# Mutating a minibinder against a DUF2948 family protein

The target was a DUF2948 family protein from Alphaproteobacteria.

Target sequence: MAGTLSTHSSRGRPLRVRLGDAEDVTAVSAYLQDAILPISEMAYDASERRFVMVAQRFRWELVGGEQPAAGDGEAQHERVHCGIRFENVTVVRTRKIDRTDRGQFLNLLAIQAVDRHIDLAFAGDGTIRLEVDRISGLVEDIGEPWPTVFQPKHPDTGEDAGEDAGPS

Starting binder sequence: MSARERFKKLLEEILKEIEKRRKEGKSDEEGQRGLAVIYFYLRLFMNEMEDEQKEEIIEELEKLLKGELSPESVLASMNVSLI

Backbone model:
Amino acid sequence: MAGTLSTHSSRGRPLRVRLGDAEDVTAVSAYLQDAILPISEMAYDASERRFVMVAQRFRWELVGGEQPAAGDGEAQHERVHCGIRFENVTVVRTRKIDRTDRGQFLNLLAIQAVDRHIDLAFAGDGTIRLEVDRISGLVEDIGEPWPTVFQPKHPDTGEDAGEDAGPS
Amino acid sequence: MSARERFKKLLEEILKEIEKRRKEGKSDEEGQRGLAVIYFYLRLFMNEMEDEQKEEIIEELEKLLKGELSPESVLASMNVSLI
Repeated sequence: MAGTLSTHSSRGRPLRVRLGDAEDVTAVSAYLQDAILPISEMAYDASERRFVMVAQRFRWELVGGEQPAAGDGEAQHERVHCGIRFENVTVVRTRKIDRTDRGQFLNLLAIQAVDRHIDLAFAGDGTIRLEVDRISGLVEDIGEPWPTVFQPKHPDTGEDAGEDAGPS
Repeated sequence: MSARERFKKLLEEILKEIEKRRKEGKSDEEGQRGLAVIYFYLRLFMNEMEDEQKEEIIEELEKLLKGELSPESVLASMNVSLI
């Protein structure tokens, strides 16, 4: 009964999850897999000990609740802005992230809570580690979702510049 | 209109600007980075802020929407740093 995206509203239920322990972090990590995270959308309030970021997350939950075994040729995909807040953050540490490149987008692979750390693991071995006194936070979708095409990157054929419609 | 109502209205305008820039593609990359995290942070703070704090931030948000302040400057006025 997975309908085509043309029959489903982009107004599916927004994600809103409170985080109170490591199990909650593990659960929300799945919703944030492959989220696009601009480095300029991450901020830390030292006085309130609060780390916030806004990701562009893929709405995994709309893929029929289960991944189709055979490709996704008729399904459309959506992304939505997703705000993430962690409380009780005493130190923010980065590793293998060029913080001077303010235009970079990070690809979030996982969020892991280990001991008194919450680690944001990114593609390319980049990491942001949040040292916390205790786990507390919120993950919440923001605004309207938008459609996206999840396509593999084609090998360079050398012909993309010449694909005009021809002489007119 | 009250400071609370004006604050909510400006947050809605910021959200619309975030969505507009995403739809246009190009303008997300040209100097308004940090707008989404400002929206999210201020939405969390709205019920904790006094009216005087709201009025101070309202002036900055109006300048932000006009392009007269950077998102980093707005966050800095709240002692919040971009990573």

All structures and binding effects described here were computed rather than measured.

## Trial 1: I83L

The binder's C-terminal Ile83 rested against target Met42, Ala43 and Phe51, with backbone hydrogen bonds to Met42 and Arg102. Changing it to leucine left predicted binding about the same, and the starting design remained the current lead. Leucine kept both bonds and contacted target Ile39, Met42, Thr94, Arg99 and Ile128, apparently exchanging one adequate fit for another.

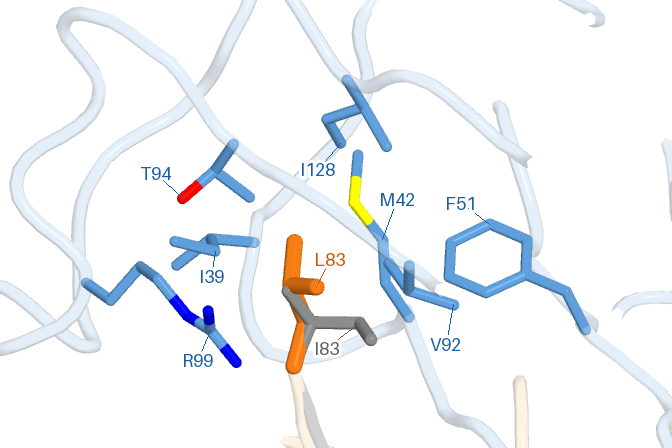
I83L near target Ile39, Met42, Phe51 and Thr94, with the old side chain gray, the new one orange and target residues blue. Each close-up shows one of several predicted models, with close polar atoms joined by dashes; the text follows the consensus of the predictions, so the two can differ.

## Trial 2: N79D

Binder Asn79, in the C-terminal loop, only grazed target Asp45. The aspartate mutant was far less likely to bind, by the model, and was discarded. Asp79 still brushed Asp45, so repulsion between like charges is a plausible cause. Farther away, binder Leu35 lost its backbone bond to target Glu41, and binder Val37 lost contact with target Val52.

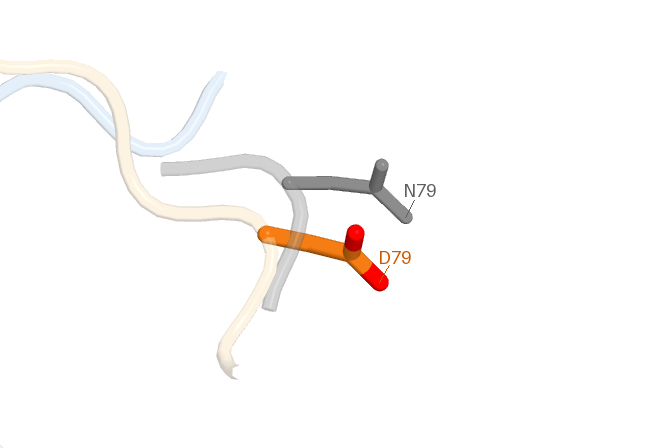
N79D, with no target residue close enough to be drawn.

## Trial 3: L35F

Leu35, in the binder's second helix, hydrogen-bonded to target Glu41 through its backbone. The calculation was indifferent to phenylalanine here, and the lead was unchanged. Phe35 made only marginal contact with Glu41, suggesting that the ring found nothing useful to cover.

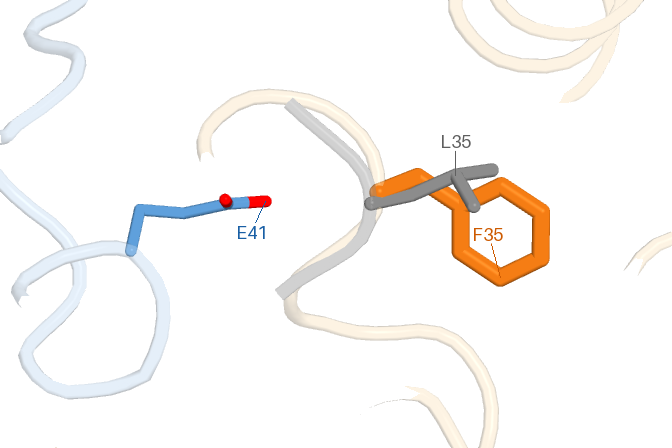
L35F beside target Glu41.

## Trial 4: S81G

Binder Ser81, in the C-terminal loop, formed a backbone-to-backbone hydrogen bond with Tyr44 on a target strand. Glycine brought a large predicted loss and was rejected. The mutant could not be placed reliably on the target. Glycine can make the same bond, but its flexibility may have made the tail costlier to hold in position.

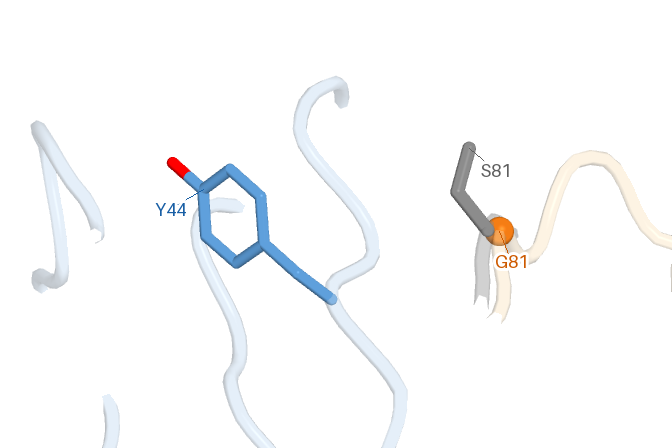
S81G beside target Tyr44.

## Trial 5: Y41S

Tyr41, in the binder's second helix, lay against target Asp45, Arg50 and Val52 and hydrogen-bonded to Asp45. Serine was predicted to destabilize the complex severely and was not kept. No trustworthy bound arrangement emerged. Serine retains a hydroxyl, but probably lacks both the reach to deliver it and the surface to replace the ring.

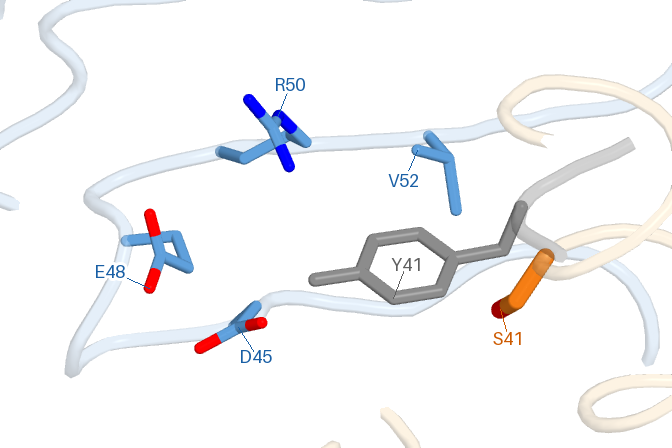
Y41S among target Asp45, Glu48, Arg50 and Val52.

## Trial 6: L44Q

Binder Leu44, also in the second helix, leaned on target Arg85. With glutamine, predicted binding was stronger, and this design became the current lead. Gln44 preserved the contact and added a hydrogen bond to Arg85. An amide likely suits this charged neighbor better than a purely hydrocarbon side chain. Contact with target Ile142 also passed from binder Phe40 to binder Arg43.

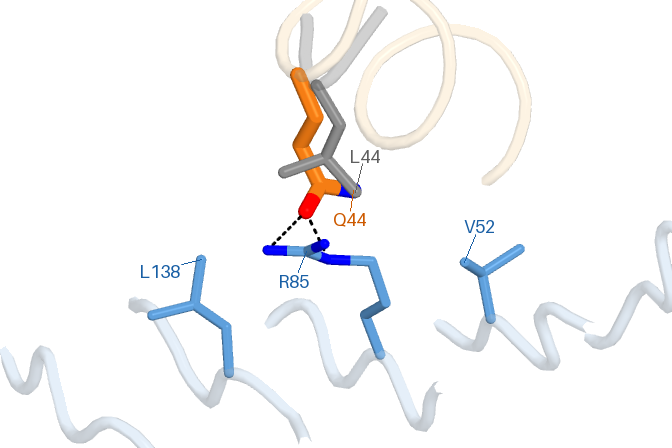
L44Q near target Val52, Arg85 and Leu138.

## Trial 7: A36K and F45I

Both mutations fell in the binder's second helix. Ala36 touched target Val54 and bonded to target Glu41 through its backbone, while Phe45 lay against target Arg50 and Arg85. The pair was favored by the calculation and joined L44Q in the current lead.

Lys36 kept the backbone bond, contacted Glu41, Val54 and target His81, and formed a salt bridge with Glu41. Ile45 scarcely reached Arg50, but binder Tyr41 gained contact with that arginine and binder Glu48 formed a salt bridge to it. Better charge pairing may explain the gain, though neither mutation can be credited alone.

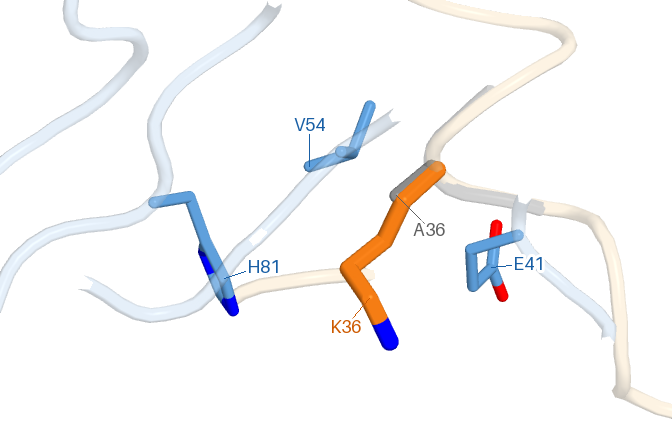
A36K near target Glu41, Val54 and His81.

## Trial 8: D28F

Asp28, in the loop between the binder's first two helices, touched target Phe105. Phenylalanine produced no clear predicted gain or loss and was not adopted. The ring met target Pro38 and Pro167 instead. Binder Gly34 gained a backbone bond to target Ser40 while binder Gln44 packed less against target Arg85, so the changes may have balanced out.

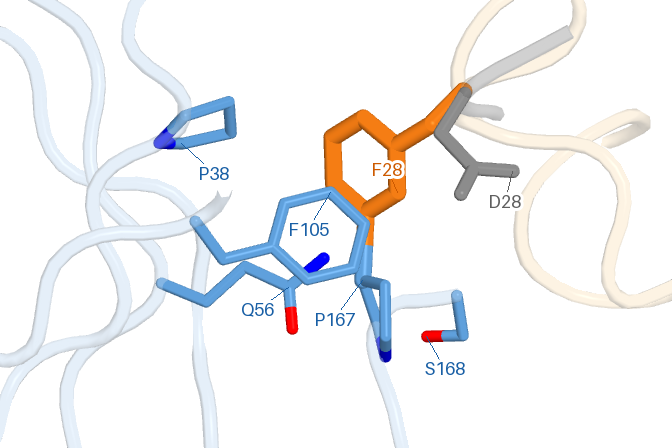
D28F near target Pro38, Phe105 and Pro167.

## Trial 9: R22N

Arg22, in the binder's first helix, rested on target Trp146. The asparagine mutant was about as likely to bind, by the model, and the lead stood. Asn22 touched both Trp146 and target His81, suggesting that this site needed neither arginine's length nor its charge.

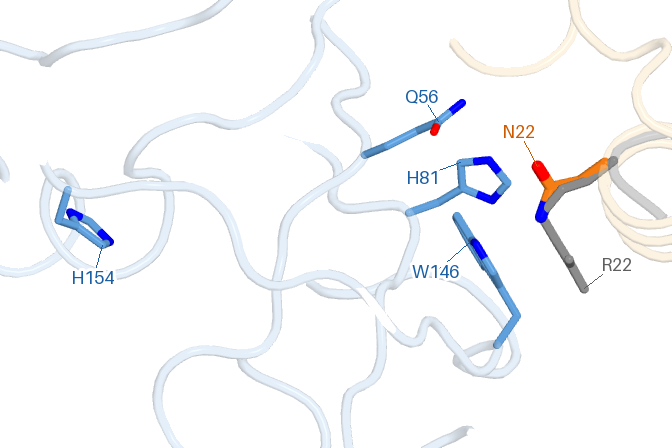
R22N near target His81 and Trp146.

## Trial 10: K36N

Binder Lys36 contacted target Glu41, Val54 and His81, holding Glu41 by a backbone bond and a salt bridge. With asparagine, predicted binding hardly moved, so lysine stayed. Asn36 retained the backbone bond and the Val54 contact and replaced the salt bridge with a hydrogen bond. A neutral donor apparently sufficed, even though binder Glu19 and Ile83 lost bonds to target Glu144 and Met42, respectively.

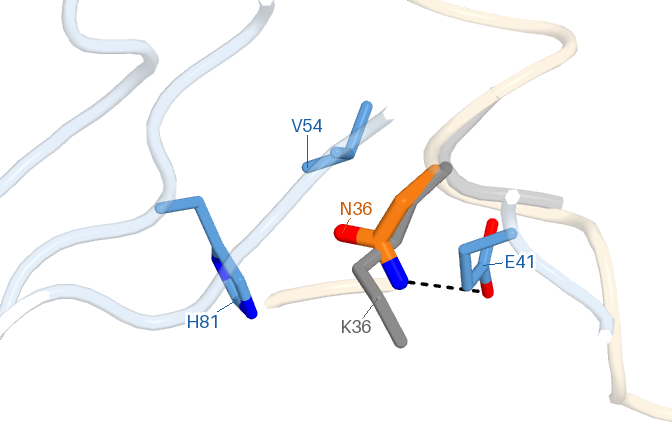
K36N near target Glu41, Val54 and His81.

## Trial 11: N79G and I83L

In the binder's tail, Asn79 skimmed target Asp45, and Ile83 sat against target Met42, Ala43 and Phe51. Together, the mutations were neutral in the calculation and were not carried forward. Gly79 remained in faint contact with Asp45. Leu83 packed as in trial 1, with a backbone bond shifting from target Arg102 to Arg99. Tolerance of glycine suggests that N79D suffered from its added charge rather than from losing the amide.

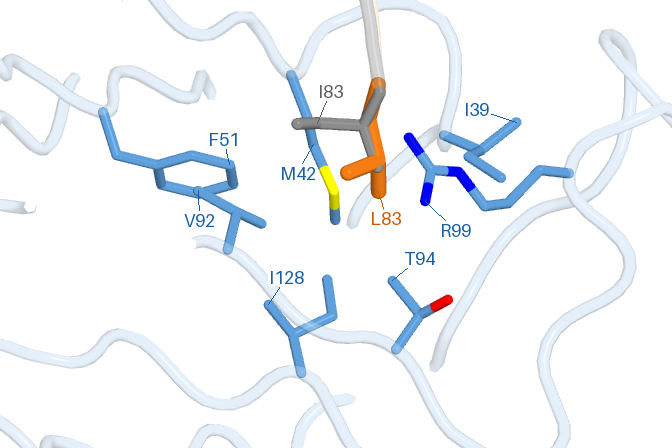
I83L near target Ile39, Met42, Thr94, Arg99 and Ile128.

## Trial 12: K23R and R33E

Binder Lys23, in the first helix, had no lasting target contact, while Arg33, in the following loop, touched target Ser40 and Arg102. The pair was predicted neither to stabilize nor to destabilize the complex appreciably, leaving the lead in place. Arg23 found no steady partner either. Glu33 kept both contacts and formed a salt bridge with Arg102. However, binder Lys36 lost its own bridge and binder Val37 and Phe40 lost some packing, perhaps cancelling any benefit.

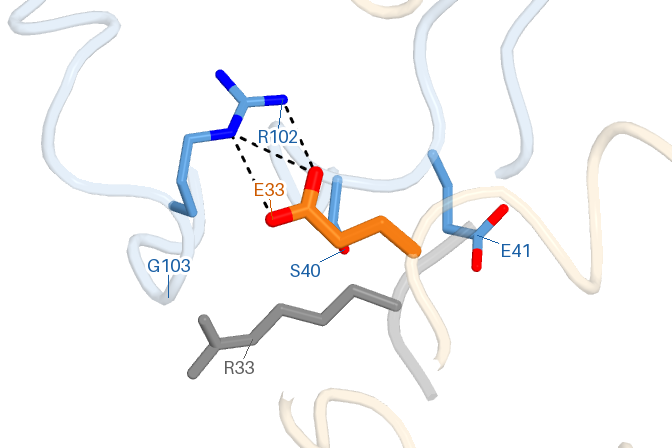
R33E near target Ser40, Glu41, Arg102 and Gly103.

## Trial 13: L82F

Leu82, in the binder's tail, lightly brushed target Ser40, Met42, Ala43 and Arg102. Predicted binding was similar with phenylalanine, which was not retained. The ring settled against Ser40 alone, a small polar residue that probably offered little hydrophobic surface to bury.

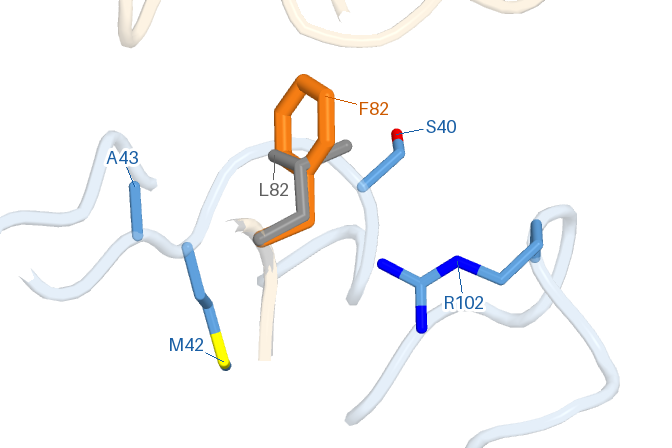
L82F near target Ser40, Met42, Ala43 and Arg102.

## Trial 14: D28F and I83L

Binder Asp28 touched target Phe105, and binder Ile83 contacted target Met42, Ala43 and Phe51. Combining the two mutations gave no clear predicted change, and the lead was kept. Phe28 met target Pro38 and Phe105, while Leu83 repeated its trial 1 contacts. Each mutation had been neutral alone, and their separate sites showed no sign of cooperating.

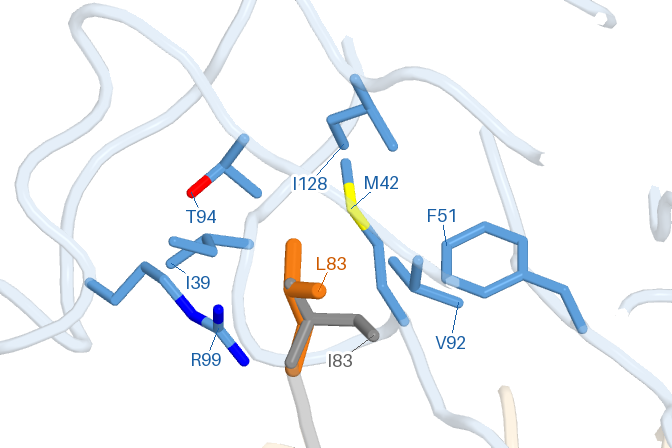
I83L near target Ile39, Met42, Phe51, Thr94 and Ile128.

## Trial 15: I18L and Q32K

Binder Ile18, in the first helix, just reached target His81, and Gln32, in the following loop, just reached target Glu41. This pair was strongly disfavored by the calculation and was dropped. Neither new residue held a steady target contact. Binder Leu15, Glu19 and Asp28 lost their interactions with target Gly143, Glu144 and Phe105, respectively, while the second helix gained a few contacts. The first helix and loop may have shifted, but the contacts did not reveal which mutation was responsible.

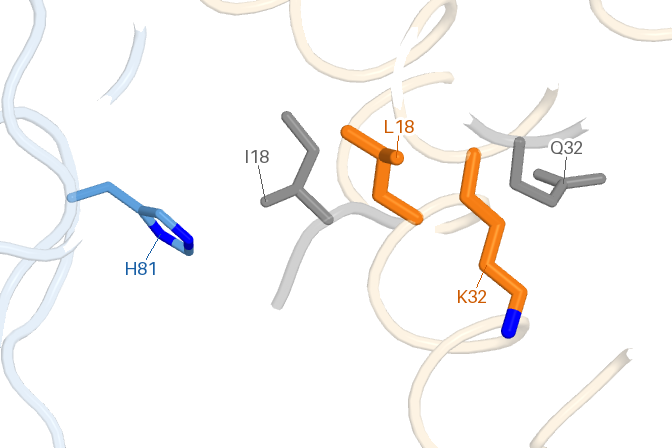
I18L and Q32K, shown with target His81.

## Trial 16: K36N and I83H

Binder Lys36 formed a salt bridge with target Glu41, and binder Ile83 nestled against target Met42, Ala43 and Phe51. Predicted binding was weaker for the double mutant, which was set aside. Asn36 made the same contacts as in trial 10. His83 touched target Met42, Phe51 and Val92 and hydrogen-bonded to Thr94, but lost the backbone bond to Arg102. Because K36N alone was neutral, histidine was the likelier cause, perhaps because its polar ring suited this largely hydrophobic site poorly.

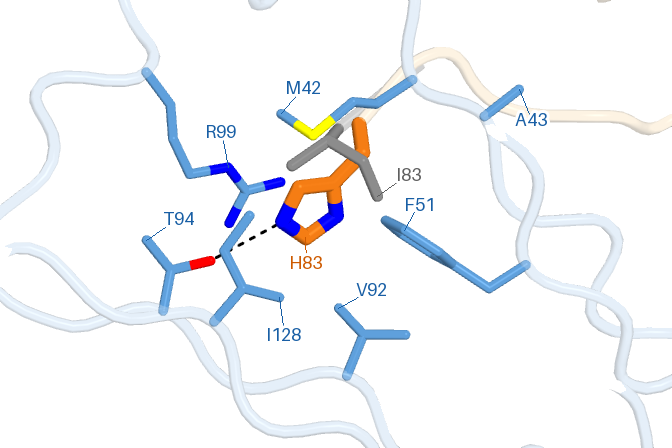
I83H near target Met42, Phe51, Val92 and Thr94.

## The best design and what the target favors

The best design came from trial 7 and carried A36K, L44Q and F45I. By the model, it was far more likely to bind than the starting design, and its interface was predicted with confidence.

Final binder sequence: MSARERFKKLLEEILKEIEKRRKEGKSDEEGQRGLKVIYFYLRQIMNEMEDEQKEEIIEELEKLLKGELSPESVLASMNVSLI

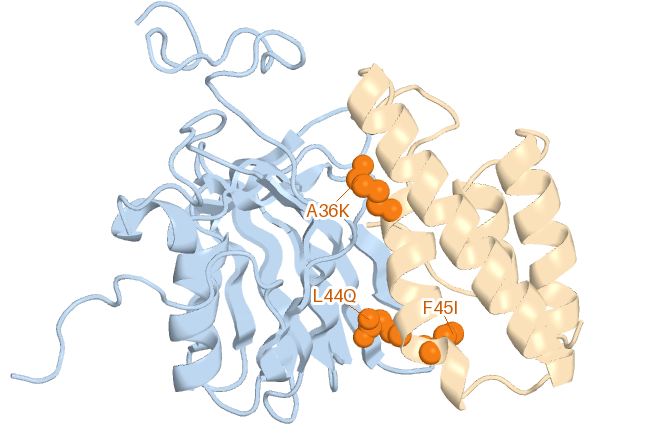
The whole final complex, with the target pale blue, the binder pale orange and side chains that differ from the start as orange spheres.

The predictions favor an interface carried by the binder's second helix and tail. The backbone of binder residues 34–37 bonds to target Glu41, with lysine or asparagine supplying another donor at position 36. Binder Phe40, never mutated, covers target Val52, Val54 and strand residues 83–85. Position 41 favors tyrosine, whose ring and hydroxyl both meet the target, and position 44 favors glutamine over leucine beside target Arg85. Binder Arg43 and Glu48 pair with target Glu140 and Arg50, respectively.

In the tail, the predictions favor preserving the backbone bonds from binder Ser81 and residue 83 to target Tyr44 and Met42, with isoleucine or leucine at 83. Phenylalanine at binder positions 28, 35 or 82 offers no predicted advantage. The calculations argue against aspartate at 79, glycine at 81, serine at 41, the I18L and Q32K pair, and probably histidine at 83.